The target is the interleukin-1 receptor antagonist protein from a bird (Neognathae). The site on it is a patch of aromatic and aliphatic side chains, carried largely on strands and bordered by loops, with several basic residues nearby. The binder is a helical miniprotein of 87 residues. All structures and binding outcomes described here come from computation, and none has been measured.

Target sequence: LGSQAEGFALCQAPALQTKVFQYRLWDVNQRSLYLRGDTLVAGHLQGANAALEEKVFWVPNRALEPGRLPVILSIRHGSRCLRTERGPGGEPRLRLQDVDIRELPRAGATAAAFTFFRSYRDGLWRFESAAHPGWFLCTAPRGHQPLALCRHRDVTSQLLDFYFQLC

Starting binder sequence: GEDEASKLFEIRLKYFVIEVEQSLGPDHADVAQEFRRELRRIRRRSGLKRRAKRIVRRILRRRGLEQHIEKVDKIVDFVFELFEDEQ

Computed backbone of the complex, before any changes:
């Protein structure tokens, strides 16, 4: 701590406090994200099932070029973060990791695995993996399928566009 | 430095315009563009957050969109909070 800790007695050393923002995320077919086991799934949540929707808790990654809008995404108030990893065939895959969004490194390969670049097009957002350029968060045309990573799109393939709004 | 402050301003403005367009909808895309033009005129002035709120409120009132003032004020707060380090 500097010359003193301002206004707060802590059992732990203070770190830079990053404001965590709470947003809703849903695809162009109005599918919200919910947990099925350890997998985020996109589907319609009707009636009482609307309570299953996972809000997205995110922070900017300030160690990367801010014009690219780098973010780290999570659920459960920042306690479960989205990350990418390479699968056995070398293809990137998406998973959740139980880690506090505020404690993640912001630089290096680990940080890149947790970072996505937000891009805005025609009212919608895309989320490109920082670790795997050209790969984006996507949902399937069919409901109740996992949130995933996708590289290419056609009219019969995955959906790369999301609504992402302050709530 | 000044280059860094200018870059931060442009990023804040980018988020601001996008959030306004999402919030007001396509019928008011010209409002978001007027905000962009007018906010760029003050980019080097002190007290940017306060000045931004005054400008956006003035534009909304002039256009008869007073019902959106509270929402747009919150968007101004958001874009400044987005890049605050501590508080």
């Amino acid at each position: 701590l500097g010359s003193q800790a301002e206004g707060f007695a802590l059992c732990q050393a203070p770190a830079l406090q990053t404001k965590v923002f709470q947003y809703r995320l849903w695809d162009v077919n109005q599918r919200s994200l919910y947990l099925r086991g350890d997998t985020l799934v996109a589907g319609h949540l009707q009636g009482a099932n609307a309570a299953l929707e996972e809000k997205v808790f995110w922070v900017p990654n300030r160690a990367l070029e801010p014009g690219r809008l780098p973010v780290i995404l999570s659920i459960r108030h920042g306690s479960r973060c989205l990350r990418t990893e390479r699968g056995p065939g070398g293809e990137p895959r998406l998973r959740l990791q139980d880690v506090d969004i505020r404690e993640l490194p912001r630089a290096g390969a680990t940080a890149a695995a947790f970072t996505f670049f937000r891009s805005y097009r025609d009212g919608l957002w895309r989320f490109e993996s920082a670790a795997h350029p050209g790969w984006f968060l996507c949902t399937a045309p069919r409901g109740h399928q996992p949130l995933a990573l996708c590289r290419h799109r056609d009219v019969t393939s995955q959906l790369l566009d999301f609504y992402f709004q302050l709530c | 430095g000044e280059d860094e402050a200018s870059k931060l301003f442009e990023i804040r403005l980018k988020y601001f315009v996008i959030e306004v367009e999402q919030s007001l909808g396509p019928d008011h895309a010209d409002v978001a563009q007027e905000f962009r033009r007018e906010l760029r005129r003050i980019r080097r002035r002190s007290g940017l957050k306060r000045r931004a709120k005054r400008i956006v409120r003035r534009i909304l009132r002039r256009r008869g969109l007073e019902q959106h003032i509270e929402k747009v004020d919150k968007i101004v707060d958001f874009v400044f909070e987005l890049f605050e380090d501590e508080q």

The starting binder meets the target mainly through helices 1 and 4. On helix 1, Ile11, Lys14 and Tyr15 touch the target's Pro66, Gly67 and Leu69, respectively. Binder Ile18 packs against target Tyr120 and Trp125, binder Glu19 hydrogen-bonds to target Tyr23, and binder Gln22 rests on target Tyr120. On helix 4, Phe78 and Leu82 cover a hydrophobic patch centred on the target's Phe21 and Trp58. The binder's Glu81 and Asp85 form salt bridges with the target's Lys19 and Arg62, respectively.

Each step makes one or more substitutions in the working design, the best binder so far, and is judged against it.

Step 1 makes Y15S, and predicted binding is essentially unchanged. The tyrosine on helix 1 packs against target Leu69, which the small serine only grazes. Meanwhile, binder Gln22 acquires a hydrogen bond to the backbone of target Phe164. Either this compensates or the ring contributes little at this stage. The working design keeps Tyr15.

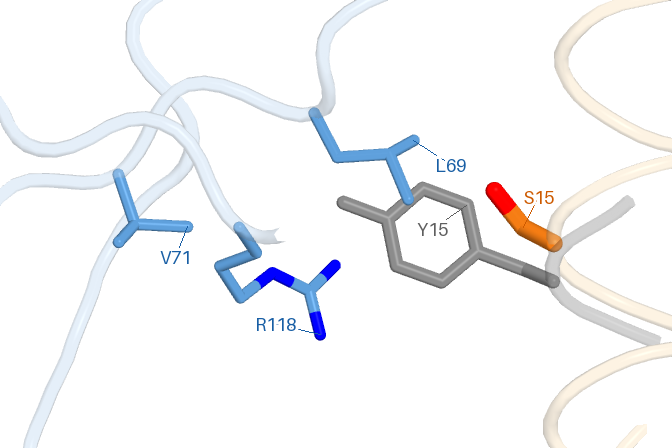
Y15S beside target Leu69, Val71 and Arg118, with the old side chain in gray, the new one in orange and target residues in blue. In every panel, a dashed line is a polar contact in that particular model; only those that persist from model to model count as bonds in the text.

Step 2 combines Q22R, E84S and D85S, for a large predicted loss. The variant has no reliable pose, so only the old contacts can guide an explanation. Arginine brings length and charge to the position against target Tyr120, while serine at 85 cannot keep the salt bridge to target Arg62. Binder Glu84 bonds to that arginine through its backbone. The effects cannot be separated, and all three substitutions are dropped.

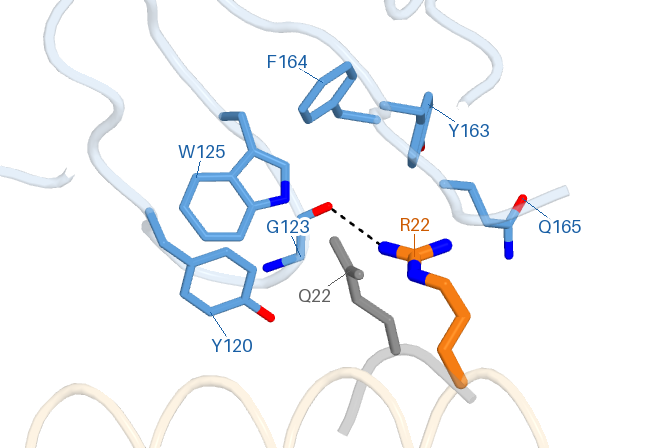
Q22R near target Tyr120, Trp125, Phe164 and Gln165.

Step 3 pairs E81K with L82I on helix 4. The result is a predicted loss, again without a trustworthy pose. Lysine puts a positive charge where glutamate paired with target Lys19. Isoleucine branches closer to the backbone than leucine and may fit less well on target Phe21, Trp58 and Pro60. Either could be responsible, and neither is kept.

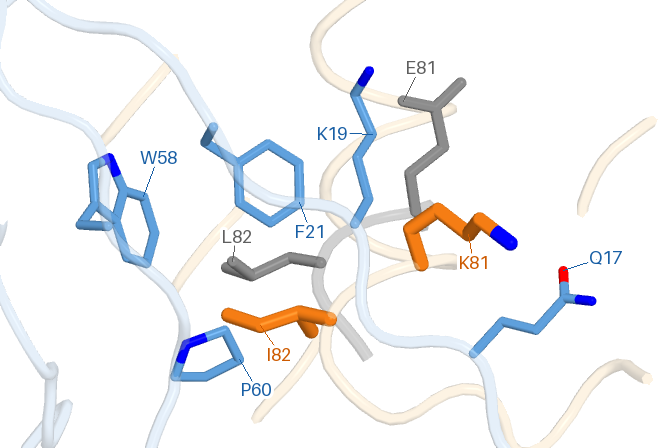
L82I and E81K with target Lys19, Phe21, Trp58 and Pro60.

In step 4, E81Q and E86F leave the prediction about level. Gln81 gives up the salt bridge but hydrogen-bonds to the backbone of target Lys19 and still packs on target Phe21. Phe86, in the binder's tail, finds no stable partner. The pose shifts: binder Glu19 gains a salt bridge to target Arg118, while binder Ile11 leaves target Pro66. Such exchanges may cancel, and the working design stands.

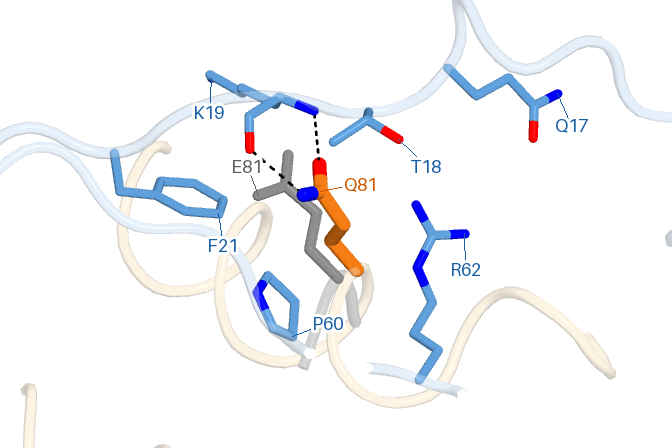
E81Q near target Thr18, Lys19, Phe21 and Arg62, with the old binder laid onto the new pose.

Step 5 makes E19D alone and produces a large predicted loss. The glutamate on helix 1 hydrogen-bonds to target Tyr23. Aspartate has the same charge but is one methylene shorter, so with its present neighbours it may be unable to place its carboxylate well. No dependable pose is available to check this, and Glu19 stays.

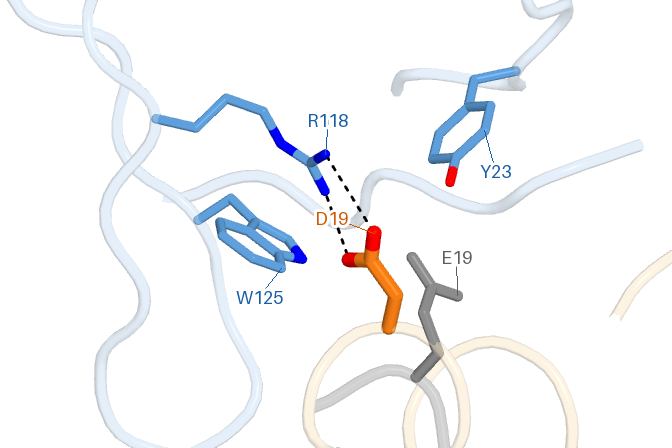
E19D with target Tyr23, Arg118 and Trp125.

Step 6, Q22N, brings a predicted gain. Where glutamine simply rests on target Tyr120, asparagine packs against both Tyr120 and Trp125. It also forms hydrogen bonds with the target's Tyr120, Trp125, Gln165 and Phe164 backbone. The shorter side chain appears to fit this corner better, even though binder Glu81 loses its salt bridge to target Lys19. Q22N enters the working design.

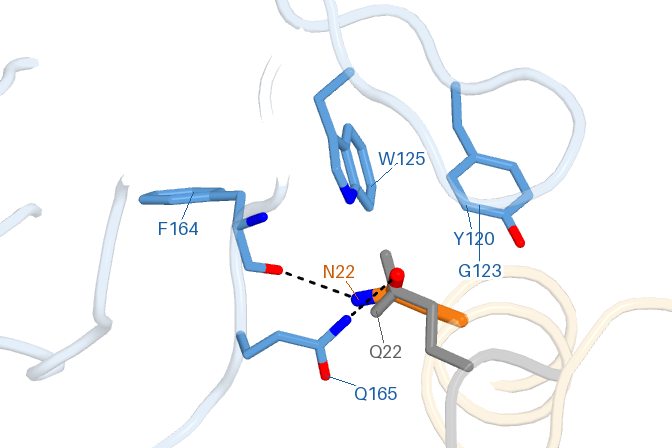
Q22N among target Tyr120, Trp125, Phe164 and Gln165.

Step 7 introduces E81Q, L82W and E86M, with no appreciable predicted change. Gln81 packs on target Lys19 instead of Phe21. Trp82 keeps leucine's contacts with target Phe21 and Pro60 but loses those with Trp58 and Arg62, and Met86 remains peripheral. Binder Tyr15 now reaches target Trp58 and Arg118. A larger hydrophobic residue seems tolerated at 82, but the set is not adopted.

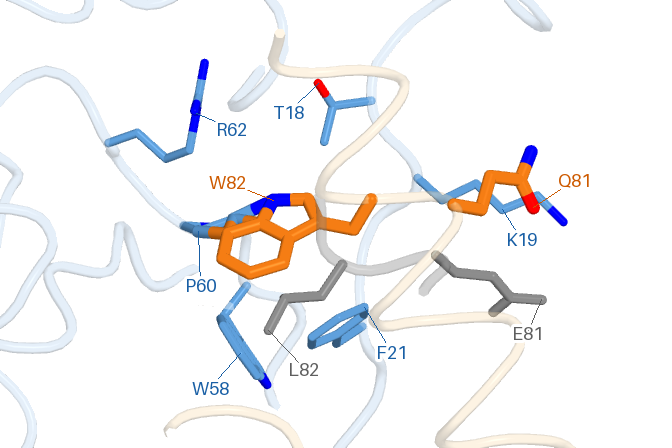
L82W and E81Q beside target Lys19, Phe21, Trp58 and Pro60.

With D85E in step 8, the predicted outcome holds steady. The aspartate in the binder's tail forms a salt bridge with target Arg62, whereas the longer glutamate makes no lasting contact. This suggests that the bridge is worth little here, as is common for ion pairs exposed to water. Asp85 is retained.

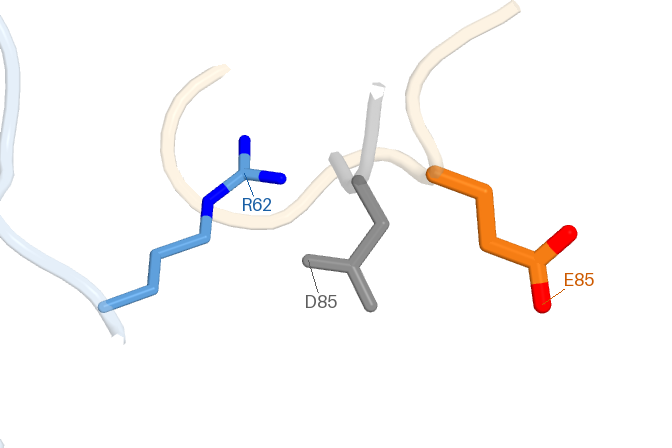
D85E and target Arg62.

A large predicted loss follows I18N and E81I in step 9, and the variant cannot be placed with confidence. Asparagine, short and polar, may cover target Tyr120 and Trp125 less well than isoleucine does. At 81, against target Phe21, isoleucine replaces a long, flexible polar side chain with a branched nonpolar one. Neither can be blamed alone, and both are discarded.

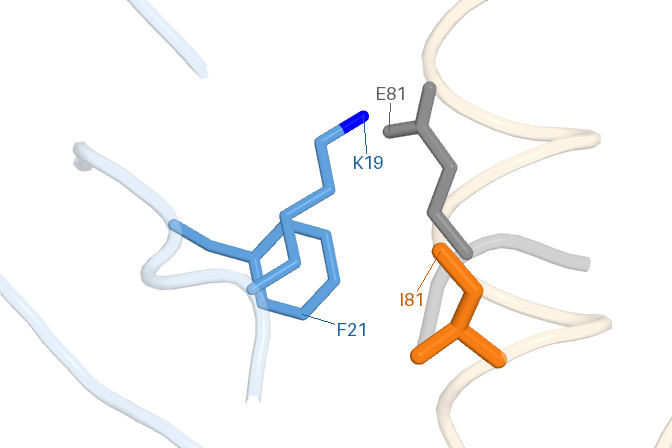
E81I next to target Lys19 and Phe21.

Step 10 makes L82A and E86Q, giving a predicted loss. Ala82 touches only target Arg62 and gives up leucine's packing on Phe21, Trp58 and Pro60. Position 86 hardly engages the target before or after, so the uncovered hydrophobic patch is the likelier cause. The working design is unchanged.

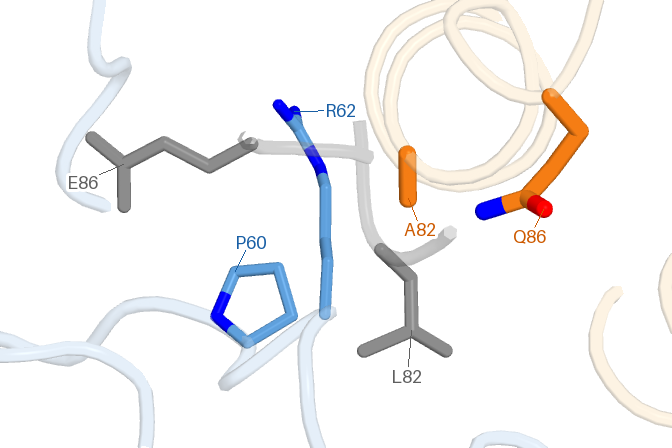
L82A and E86Q near target Pro60 and Arg62, with the old binder laid onto the new pose.

Step 11 combines E21L, N22Q and V56A, and the predicted loss is large. Leu21 loses glutamate's packing on target Tyr120. Gln22 merely brushes target Trp125, Phe164 and Gln165, without the hydrogen bonds of asparagine. Position 56, on helix 3, has no steady contact with the target, though it could affect the binder's fold. The loss at 22 is consistent with step 6, but the other substitutions may contribute. None is kept.

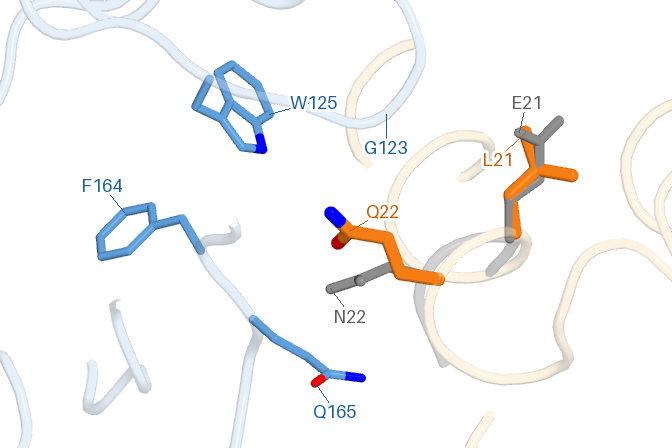
N22Q and E21L near target Trp125, Phe164 and Gln165, with the old binder laid onto the new pose.

In step 12, N22K and F83L also give a large predicted loss, with no credible pose. Lysine cannot reproduce the amide hydrogen bonds of Asn22 and, like arginine in step 2, is long and positively charged. Binder Phe83 only skims target Arg62, which makes position 22 the stronger suspect. Both substitutions are set aside.

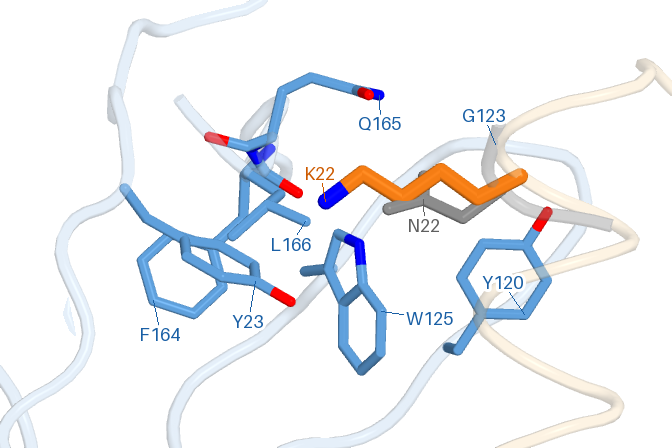
N22K near target Tyr120, Trp125 and Gln165, with the variant laid onto the earlier design's pose.

Step 13 joins I18Q with E19D and yields a predicted gain. Gln18 preserves the packing on target Tyr120 and Trp125, extends it to Leu69 and hydrogen-bonds to Arg118. Asp19 keeps the hydrogen bond to target Tyr23 and adds a salt bridge to Arg118, on which binder Tyr15 now also packs. E19D alone was costly in step 5, but here it has Gln18 and Asn22 as neighbours. They plausibly let the shorter acid sit where it reaches both partners. Both substitutions join the working design.

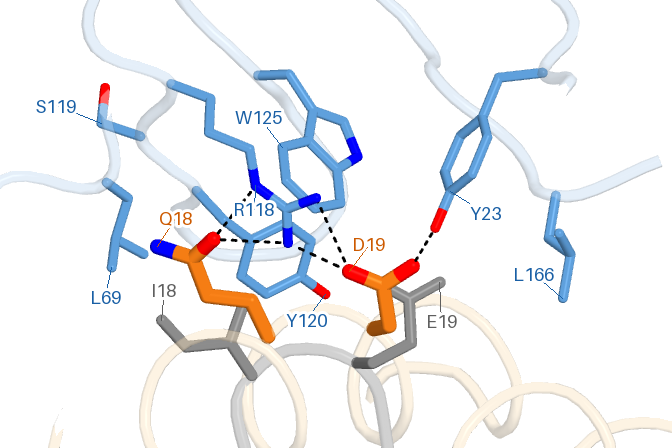
I18Q and E19D with target Tyr23, Leu69, Arg118, Tyr120 and Trp125.

Step 14 makes N22G, I75Y and F78M, for a large predicted gain. Gly22 gives up the asparagine contacts and hydrogen-bonds through its backbone to target Gln165, while binder Glu21 gains a hydrogen bond to target Tyr120. Having no side chain at 22 may let helix 1 sit closer. On helix 4, Tyr75 packs against target Leu166 and hydrogen-bonds to its backbone, where isoleucine scarcely reached. Met78 covers target Phe21 and Trp58, as phenylalanine did. The gain belongs to the group, and all three are carried forward.

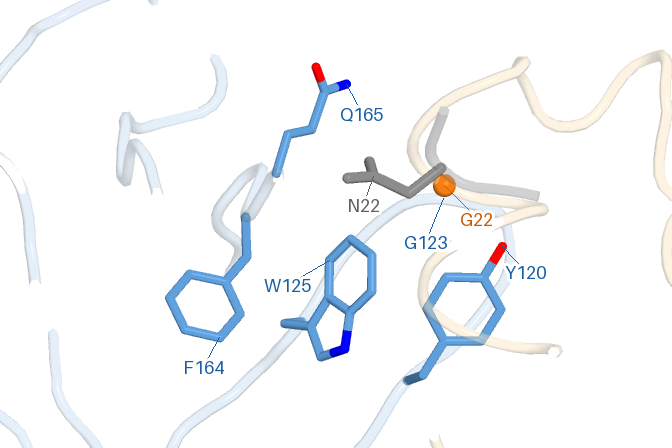
N22G beside target Tyr120, Trp125, Phe164 and Gln165.

Step 15 applies R12E, P26D and E81D and incurs a large predicted loss. Glu12, on helix 1, forms a new salt bridge with target Arg62, and Asp26 lies loosely beside the target's acidic Asp122. The shorter Asp81 loses hold of target Lys19 and Phe21, and binder Leu82 comes away from target Phe21, Trp58 and Pro60. The new ion pair appears to be poor payment for that packing, and the set is rejected.

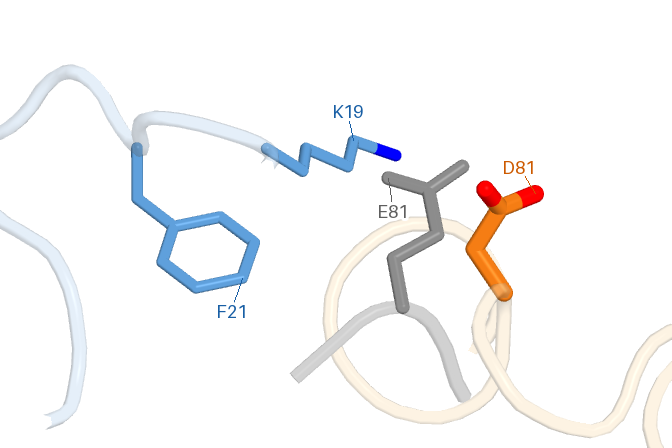
E81D with target Lys19 and Phe21.

Step 16 repeats R12E and P26D, now with E86L, and the outcome is a predicted loss. Leu86 lacks glutamate's contact with target Thr18. Glu12 again pairs with target Arg62, Asp26 stays near target Asp122, and binder Leu82 again leaves target Phe21 and Trp58. The recurrence suggests that the shared substitutions unsettle helix 4, and the milder loss hints that E81D did further harm in step 15. Nothing is carried forward.

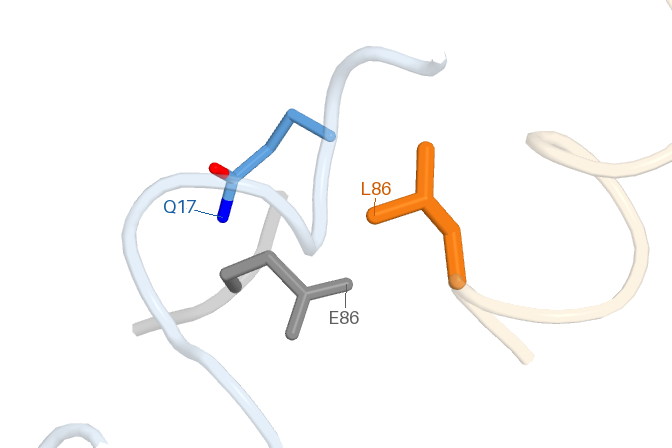
E86L near target Gln17, with the old binder laid onto the new pose.

Step 17 returns to D85E, which is predicted to be neutral. This time the glutamate keeps the salt bridge with target Arg62 and also packs on target Leu16. As in step 8, the length of this acid seems to matter little, and Asp85 remains.

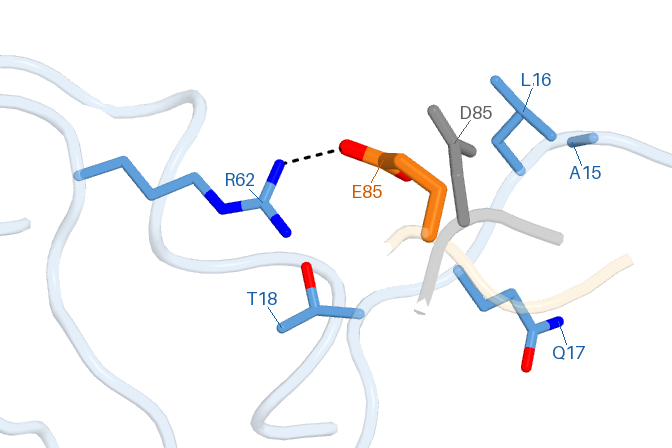
D85E with target Leu16, Gln17 and Arg62.

Step 18 pairs E21L with G22Q, at a large predicted loss. Leu21 packs on target Tyr120 but cannot hydrogen-bond to it. Gln22 bonds to target Trp125 and to the backbone at Gly123, Phe162 and Phe164, while binder Gln18 loses its hydrogen bond to target Arg118. The new contacts do not account for the result. Fitting glutamine in may displace helix 1, though the effect of Leu21 cannot be separated. Both are dropped.

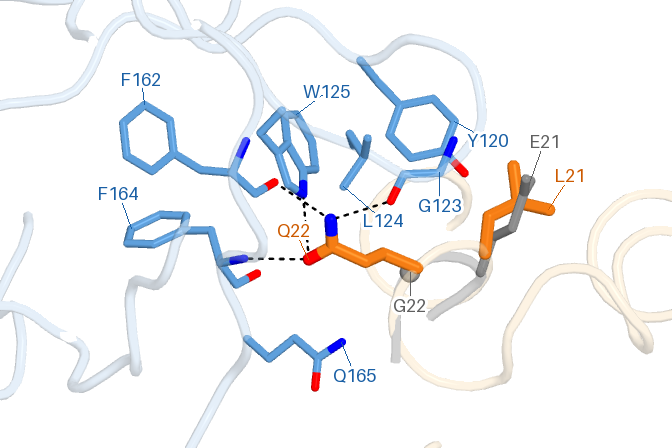
G22Q and E21L among target Tyr120, Gly123, Trp125, Phe162 and Phe164.

The best design overall is that of step 14. It differs from the start by I18Q, E19D, Q22G, I75Y and F78M, shows a large predicted gain over it, and has a confidently modelled interface.

Final binder sequence: GEDEASKLFEIRLKYFVQDVEGSLGPDHADVAQEFRRELRRIRRRSGLKRRAKRIVRRILRRRGLEQHIEKVDKYVDMVFELFEDEQ

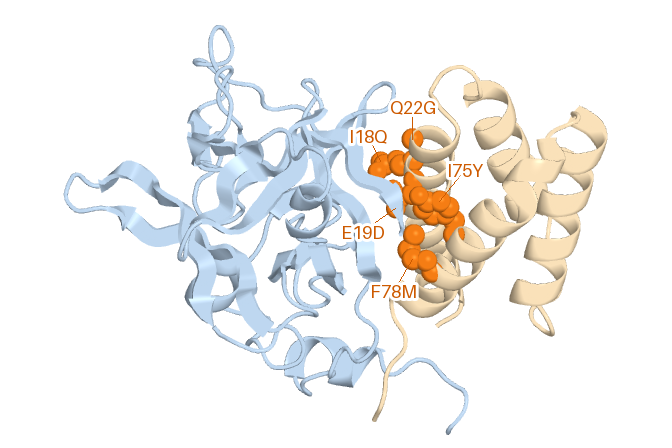
The final complex, with the target in pale blue, the binder in pale orange and the side chains that differ from the start as orange spheres.

On helix 1, the predictions favor a polar group around the target's Arg118, Tyr23 and Tyr120: glutamine at binder position 18, aspartate at 19 and glutamate at 21. The aspartate depends on its setting and is unfavorable as a lone change to the starting design. Position 22, facing target Trp125 and Gln165, does best when small, as asparagine or, together with the helix 4 changes, glycine. Variants that put glutamine, lysine or arginine there, or leucine at 21, all show predicted losses, though always alongside other substitutions.

On helix 4, the predictions favor covering the target's Phe21, Trp58 and Pro60 with sizeable hydrophobic residues, methionine at 78 and leucine at 82, with tyrosine at 75 reaching target Leu166. Position 81 suits a long polar side chain, glutamate or glutamine, beside target Lys19. Lysine, isoleucine or aspartate at 81, and alanine or isoleucine at 82, appear only in variants with predicted losses. The binder's tail is more permissive and accepts either acid at 85. A new salt bridge to target Arg62 is best avoided if it comes at the expense of helix 4's hydrophobic packing.